# A minibinder against a Spirochaetota anti-sigma factor antagonist

The starting design was a helical minibinder of 83 residues, and its target was an anti-sigma factor antagonist from a Spirochaetota bacterium. All structures and binding effects described here were computed, and none was measured.

Target sequence: MKVEQRINYGYVIYDITGDITYDNFTEIEDAIKDTLPDNFINVVLNIERVPYINSSALGWLVKLMKEVNAKGYHFFLMNVNQEIMGLLKLTNTLQYFKIIPNEQVLVEKEKKKELDKILNEIEEEKQE

Starting design: SPNIPLDVILRIFEVVALMMAELEEKTKTMTDEGEIRAVMLEILPEYEELYKDEFDPDALELMKKVYDHYYGVMMKQRREAAQ

Backbone model:
Amino acid sequence: MKVEQRINYGYVIYDITGDITYDNFTEIEDAIKDTLPDNFINVVLNIERVPYINSSALGWLVKLMKEVNAKGYHFFLMNVNQEIMGLLKLTNTLQYFKIIPNEQVLVEKEKKKELDKILNEIEEEKQE
Amino acid sequence: SPNIPLDVILRIFEVVALMMAELEEKTKTMTDEGEIRAVMLEILPEYEELYKDEFDPDALELMKKVYDHYYGVMMKQRREAAQ
């Protein structure tokens, strides 16, 4: 199992590769807690390459999300596959997670926000 | 689904992990799916009885559903390994 950090459009993204199990979830938890930057509030766990999460790891994922949110961050899951989505629905834990469908959706949303901000600044300057 | 508190849901995950650990240990040398299913069905009522005073009926039903889900995952993985 591998965890890699990157930043895109103000989101801190953790790319996870491999199954998330009791034996390895602490590597994910430590990687995130040790590298959370003070100047970003959006934290994404990208699980595109995670085929399976066992019961113990699912409980720990919920606890991790609560800890990250309690520190003032916004925790997101991204690229949740159908099997994991079904598990979250079955266990009634989906309601606790914010889901980004994929990175293209994230990028398009943030590009639109940038454009709107620039256009608002132009309109405000024209008033005088 | 019923409005089960999150702390109960997290507790259910812990209990299912114990159920799956027992199932996997008891069936690790078995290849007959009927024998494996018989063990799975034997374990479930033991845990339902053990936790009936901690979990209300909705929580016990969720425990059963989560256990059944992970039993299915285990069997899928074993079938793939046998090919």

The calculation could not place this design on the target with confidence, so none of its contacts could be assigned. Each candidate was made from the best design so far, called the baseline, and compared with it.

## Binder helices 1 and 3

The first candidate, L62V in binder helix 3, was predicted to bind worse. Valine is shorter than leucine and less suited to a helix, but neither design had a reliable pose in which to trace the cause.

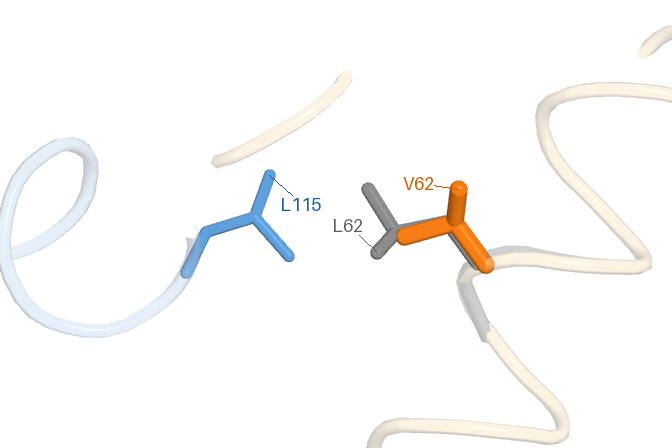
L62V near target L115, with the old binder laid onto the new pose; close-ups show the old side chain in gray, the new one in orange and target residues in blue. Throughout, dashed lines are the polar contacts of just the one model drawn; the description keeps to bonds found in a majority of the models.

L62M, at the same position, was also disfavored by the calculation. Methionine offered a flexible, unbranched hydrophobic side chain, yet the binder's placement remained uncertain.

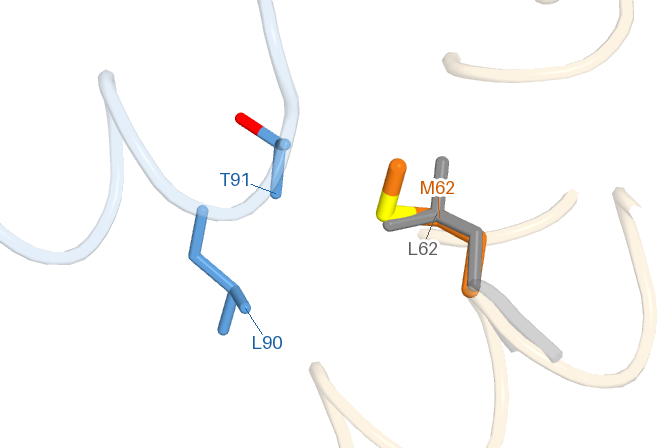
L62M with target L90 and T91.

With L10K in helix 1, predicted binding was weaker. The edit exchanged a hydrophobic side chain for a positively charged one, and again no trustworthy contacts were available to explain the result.

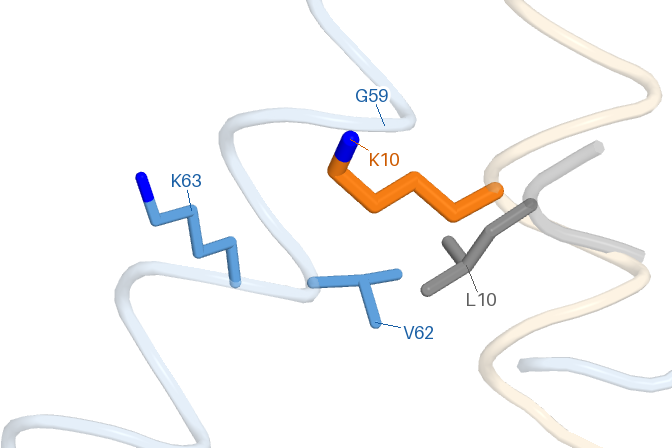
L10K with target G59, V62 and K63.

I9E in helix 1, combined with K65S in helix 3, was predicted to impair binding. The pair added a negative charge and removed a positive one. No pose was established, and the effects of the edits could not be separated.

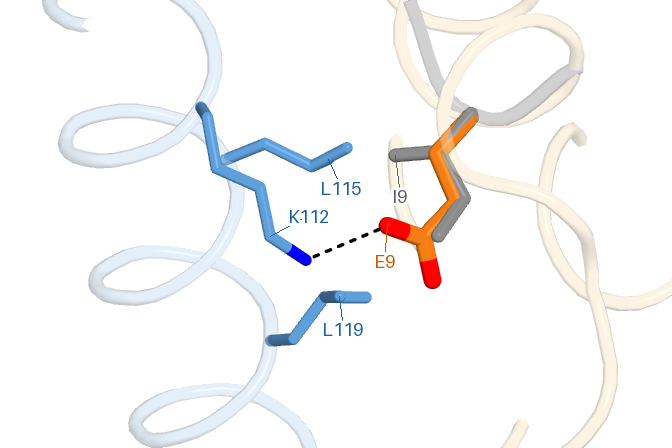
I9E with target K112, L115 and L119, the old binder laid onto the new pose.

The modelled interaction got weaker with L10F. A bulkier aromatic side chain in helix 1 still left the binder without a defined position on the target.

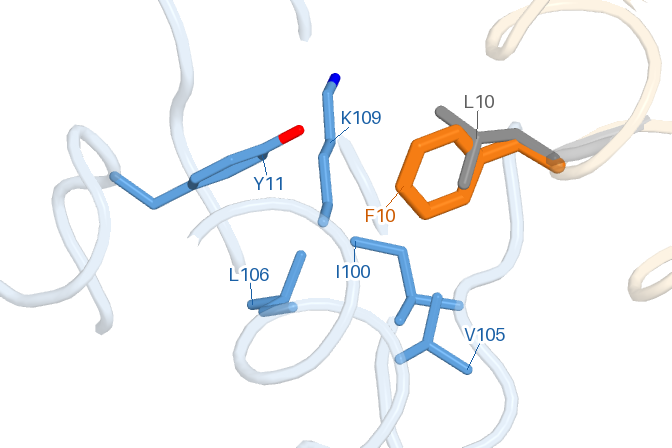
L10F with target Y11, I100, V105, L106 and K109, the old binder laid onto the new pose.

A candidate carrying F13H in helix 1 and V66L in helix 3 was predicted to bind worse. One edit made a ring more polar and the other enlarged an aliphatic side chain, but the pose was too uncertain to implicate either. The starting design remained the baseline.

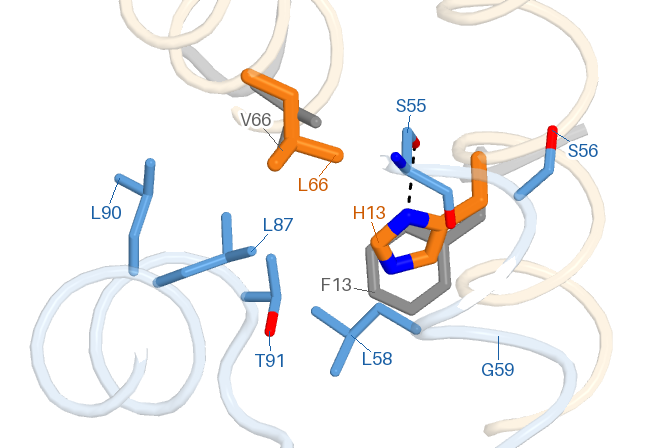
F13H and V66L with target S55, S56, L58, G59, L87, L90 and T91.

## The surface around target L87 and V62

H69F in helix 3 was predicted to improve binding greatly. Where the histidine design had no settled pose, this candidate docked with F69 against target E83 and L87. A nonpolar ring probably suited the leucine and the aliphatic part of the glutamate better than a polar imidazole did. H69F entered the baseline.

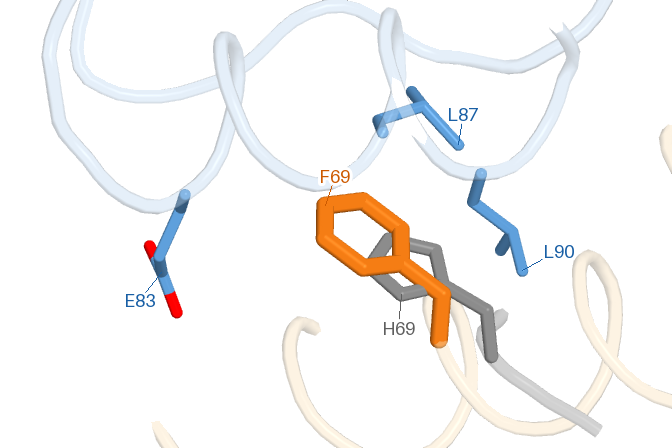
H69F with target E83, L87 and L90.

Predicted binding was much weaker with L6H in helix 1. Binder L6 had rested against target V62, K66 and Y96, and with histidine there the binder could no longer be placed reliably. This suggested that the largely nonpolar patch called for a hydrophobic partner.

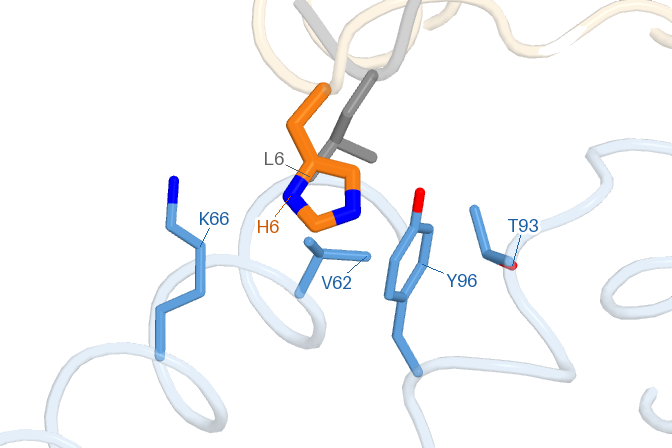
L6H with target V62, K66, T93 and Y96.

L10F, now made on the F69 baseline, was disfavored by the calculation. Like leucine, the phenylalanine contacted target G59, V62 and K63, and the backbone of binder A17 gained a hydrogen bond to target S55. These contacts did not explain the decline, although the rigid ring may have fitted the helical surface less well.

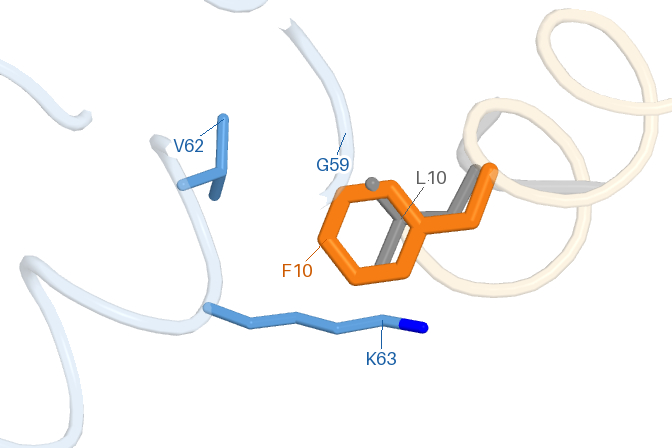
L10F with target G59, V62 and K63.

## The surface around target L90 and E83

Together, L18P in helix 1 and L62M in helix 3 were predicted to bind better than the baseline. Position 18 had no persistent target contact as either leucine or proline. Binder L62 had touched target L90 and T91, whereas M62 touched only T91, so the contacts offered no clear reason for the gain. L62M had been tried alone only on the starting design, and neither edit could be credited individually. Both were carried forward.

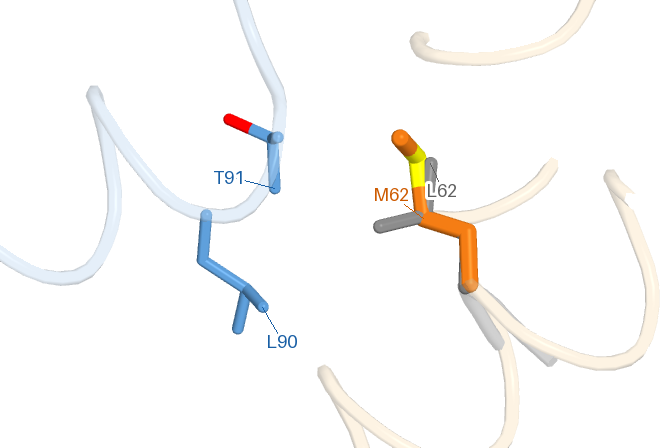
L62M with target L90 and T91.

The modelled interaction got much weaker with F69I. The isoleucine met target L90 in place of E83 and L87, and helix 1 contacts shifted as well. Binder I9 lost target T93, binder F13 exchanged target S55 for G59, and binder L6 gained target K66. Hydrophobicity alone thus appeared insufficient at position 69, where the reach and flat face of phenylalanine probably mattered.

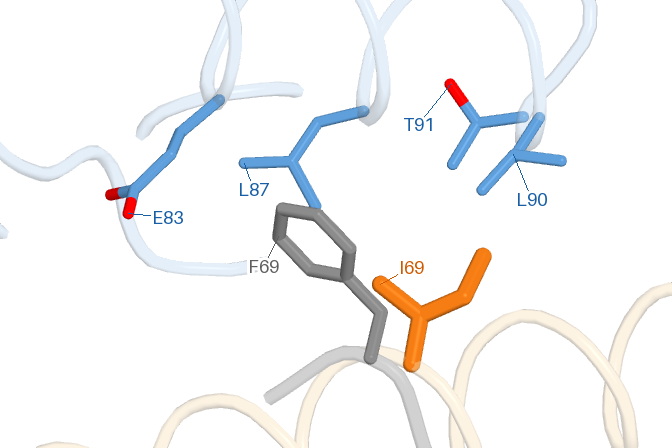
F69I with target E83, L87, L90 and T91.

K76Y in helix 3 was predicted to impair binding. Binder K76 had formed a salt bridge with target E83, while the tyrosine made no lasting contact with the target. Binder F13 gained packing against target G59, but this apparently did not make up for the lost charge pair.

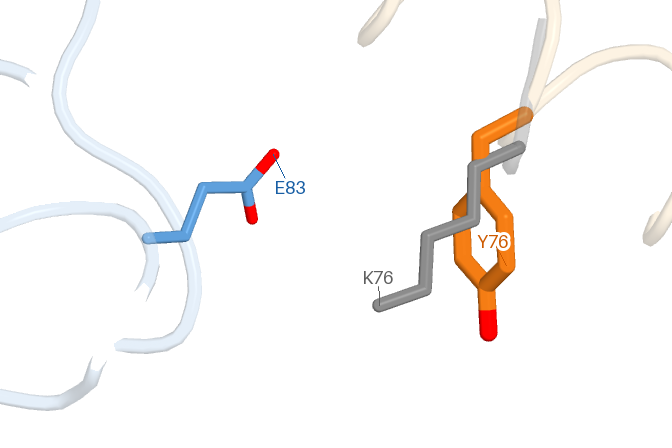
K76Y with target E83.

The combination of L6H and F69S was strongly disfavored by the calculation. It replaced the leucine against target V62 and Y96 and the ring against target E83 and L87 with polar side chains, and no dependable pose remained. L6H alone had undone the pose of an earlier baseline, so the share due to F69S was unknown.

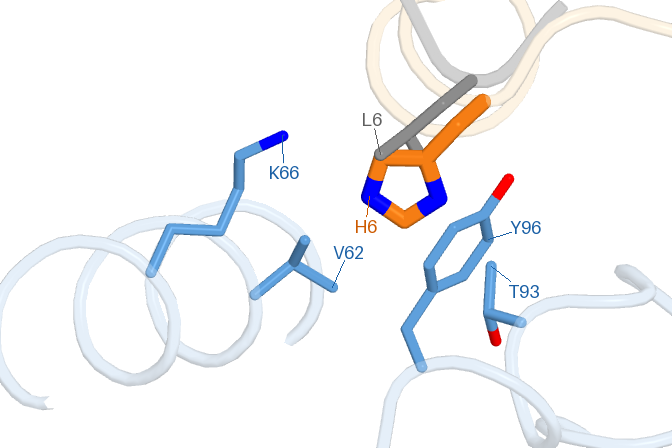
L6H with target V62, K66, T93 and Y96, the variant laid onto the earlier design's pose.

## Target Y52 to S55 and the neighboring leucines

Y70L in helix 3 left predicted binding essentially unchanged. Binder Y70 had lain against target Y52, I53, N54, S55 and L87, with hydrogen bonds to the backbone of I53 and S55. Leucine kept only the packing against S55, while binder M62 gained target L90 and binder F69 gained target G86 and L90. The new contacts may have offset the losses, which suggested that the tyrosine ring was dispensable. The baseline kept Y70.

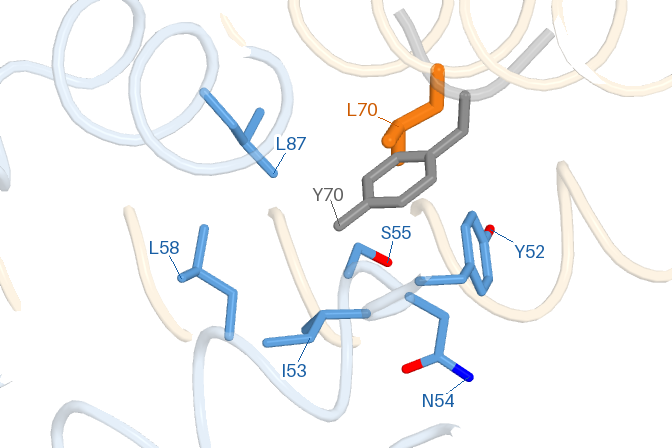
Y70L with target Y52, I53, N54, S55, L58 and L87.

With Y70N, predicted binding was much stronger. The asparagine gave up most of the tyrosine's packing and its bond to target I53, but lay against target N54 and hydrogen-bonded to both the backbone and the side chain of target S55. A compact amide probably matched this polar spot, at the start of a target helix, better than either a bulky ring or a leucine that could not form such bonds.

Other contacts rearranged too. Binder F13, F69 and K76 gained packing against target G59, L90 and Y52, respectively. Binder L10 lost target G59, binder V16 lost target S55, and the backbone of binder F13 no longer bonded to S55. Y70N was adopted into the baseline.

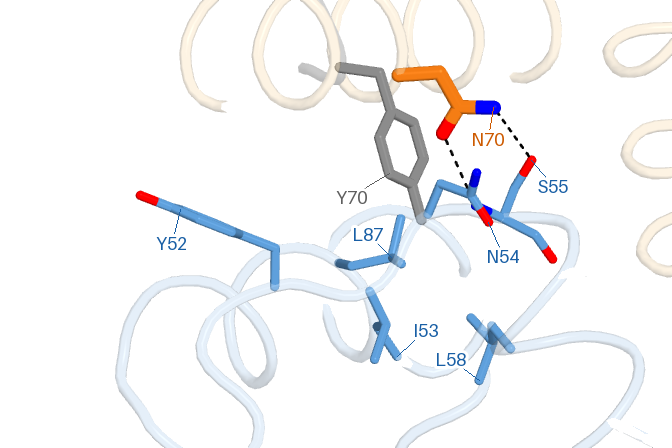
Y70N with target Y52, I53, N54, S55, L58 and L87.

F69P was predicted to bind far worse. Binder F69 had covered target L87 and L90, and with proline the pose became uncertain. Proline both removes the aromatic ring and tends to disrupt a helix, and either effect could have been responsible.

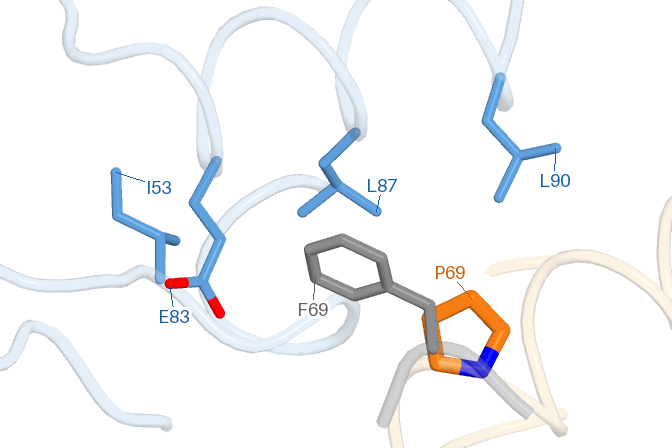
F69P with target I53, E83, L87 and L90.

## The complex as a whole

The best design overall carried L18P, L62M, H69F and Y70N. It was predicted to bind far better than the starting design, and its interface was modelled with confidence.

Final design: SPNIPLDVILRIFEVVAPMMAELEEKTKTMTDEGEIRAVMLEILPEYEELYKDEFDPDALEMMKKVYDFNYGVMMKQRREAAQ

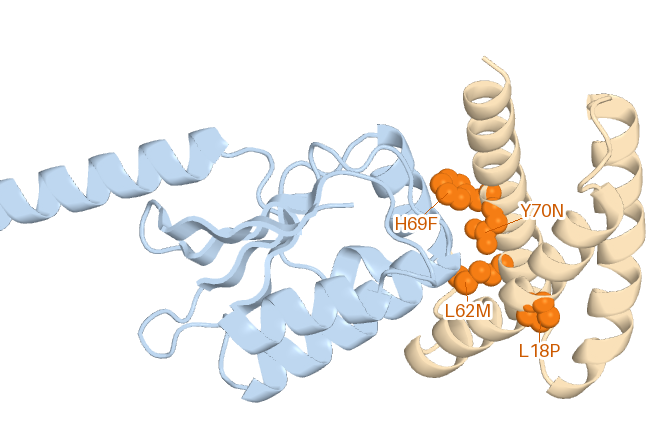
The whole final complex, with the target in pale blue, the binder in pale orange and the side chains that differ from the start as orange spheres.

## What the target wants from a binder

The predictions favored a hydrophobic face built from binder helices 1 and 3, with polar contacts alongside it. In helix 1, L6 met target V62 and Y96, L10 met V62, I9 met T91, and F13 lay across S55, L58, G59 and T91. In helix 3, M62 met target T91, K65 met L90 and F69 covered L87 and L90. Farther along, binder V73, K76 and E80 gathered around target Y52, with E80 hydrogen-bonded to it.

The clearest predicted preferences were for phenylalanine at binder position 69 and a small hydrogen-bonding side chain, asparagine, at position 70 facing target N54 and S55. The calculation also favored leucine at positions 6 and 10, and a positive charge at position 76 to pair with target E83. P18 and M62 were supported only as a pair, and positions 9, 13 and 65 were never tested singly.

On these predictions, a design should avoid histidine at position 6, lysine or phenylalanine at position 10, histidine, isoleucine or proline at position 69, and loss of the salt bridge at position 76. Side chains suited to the shape and polarity of each patch were favored over those that merely touched more of the target.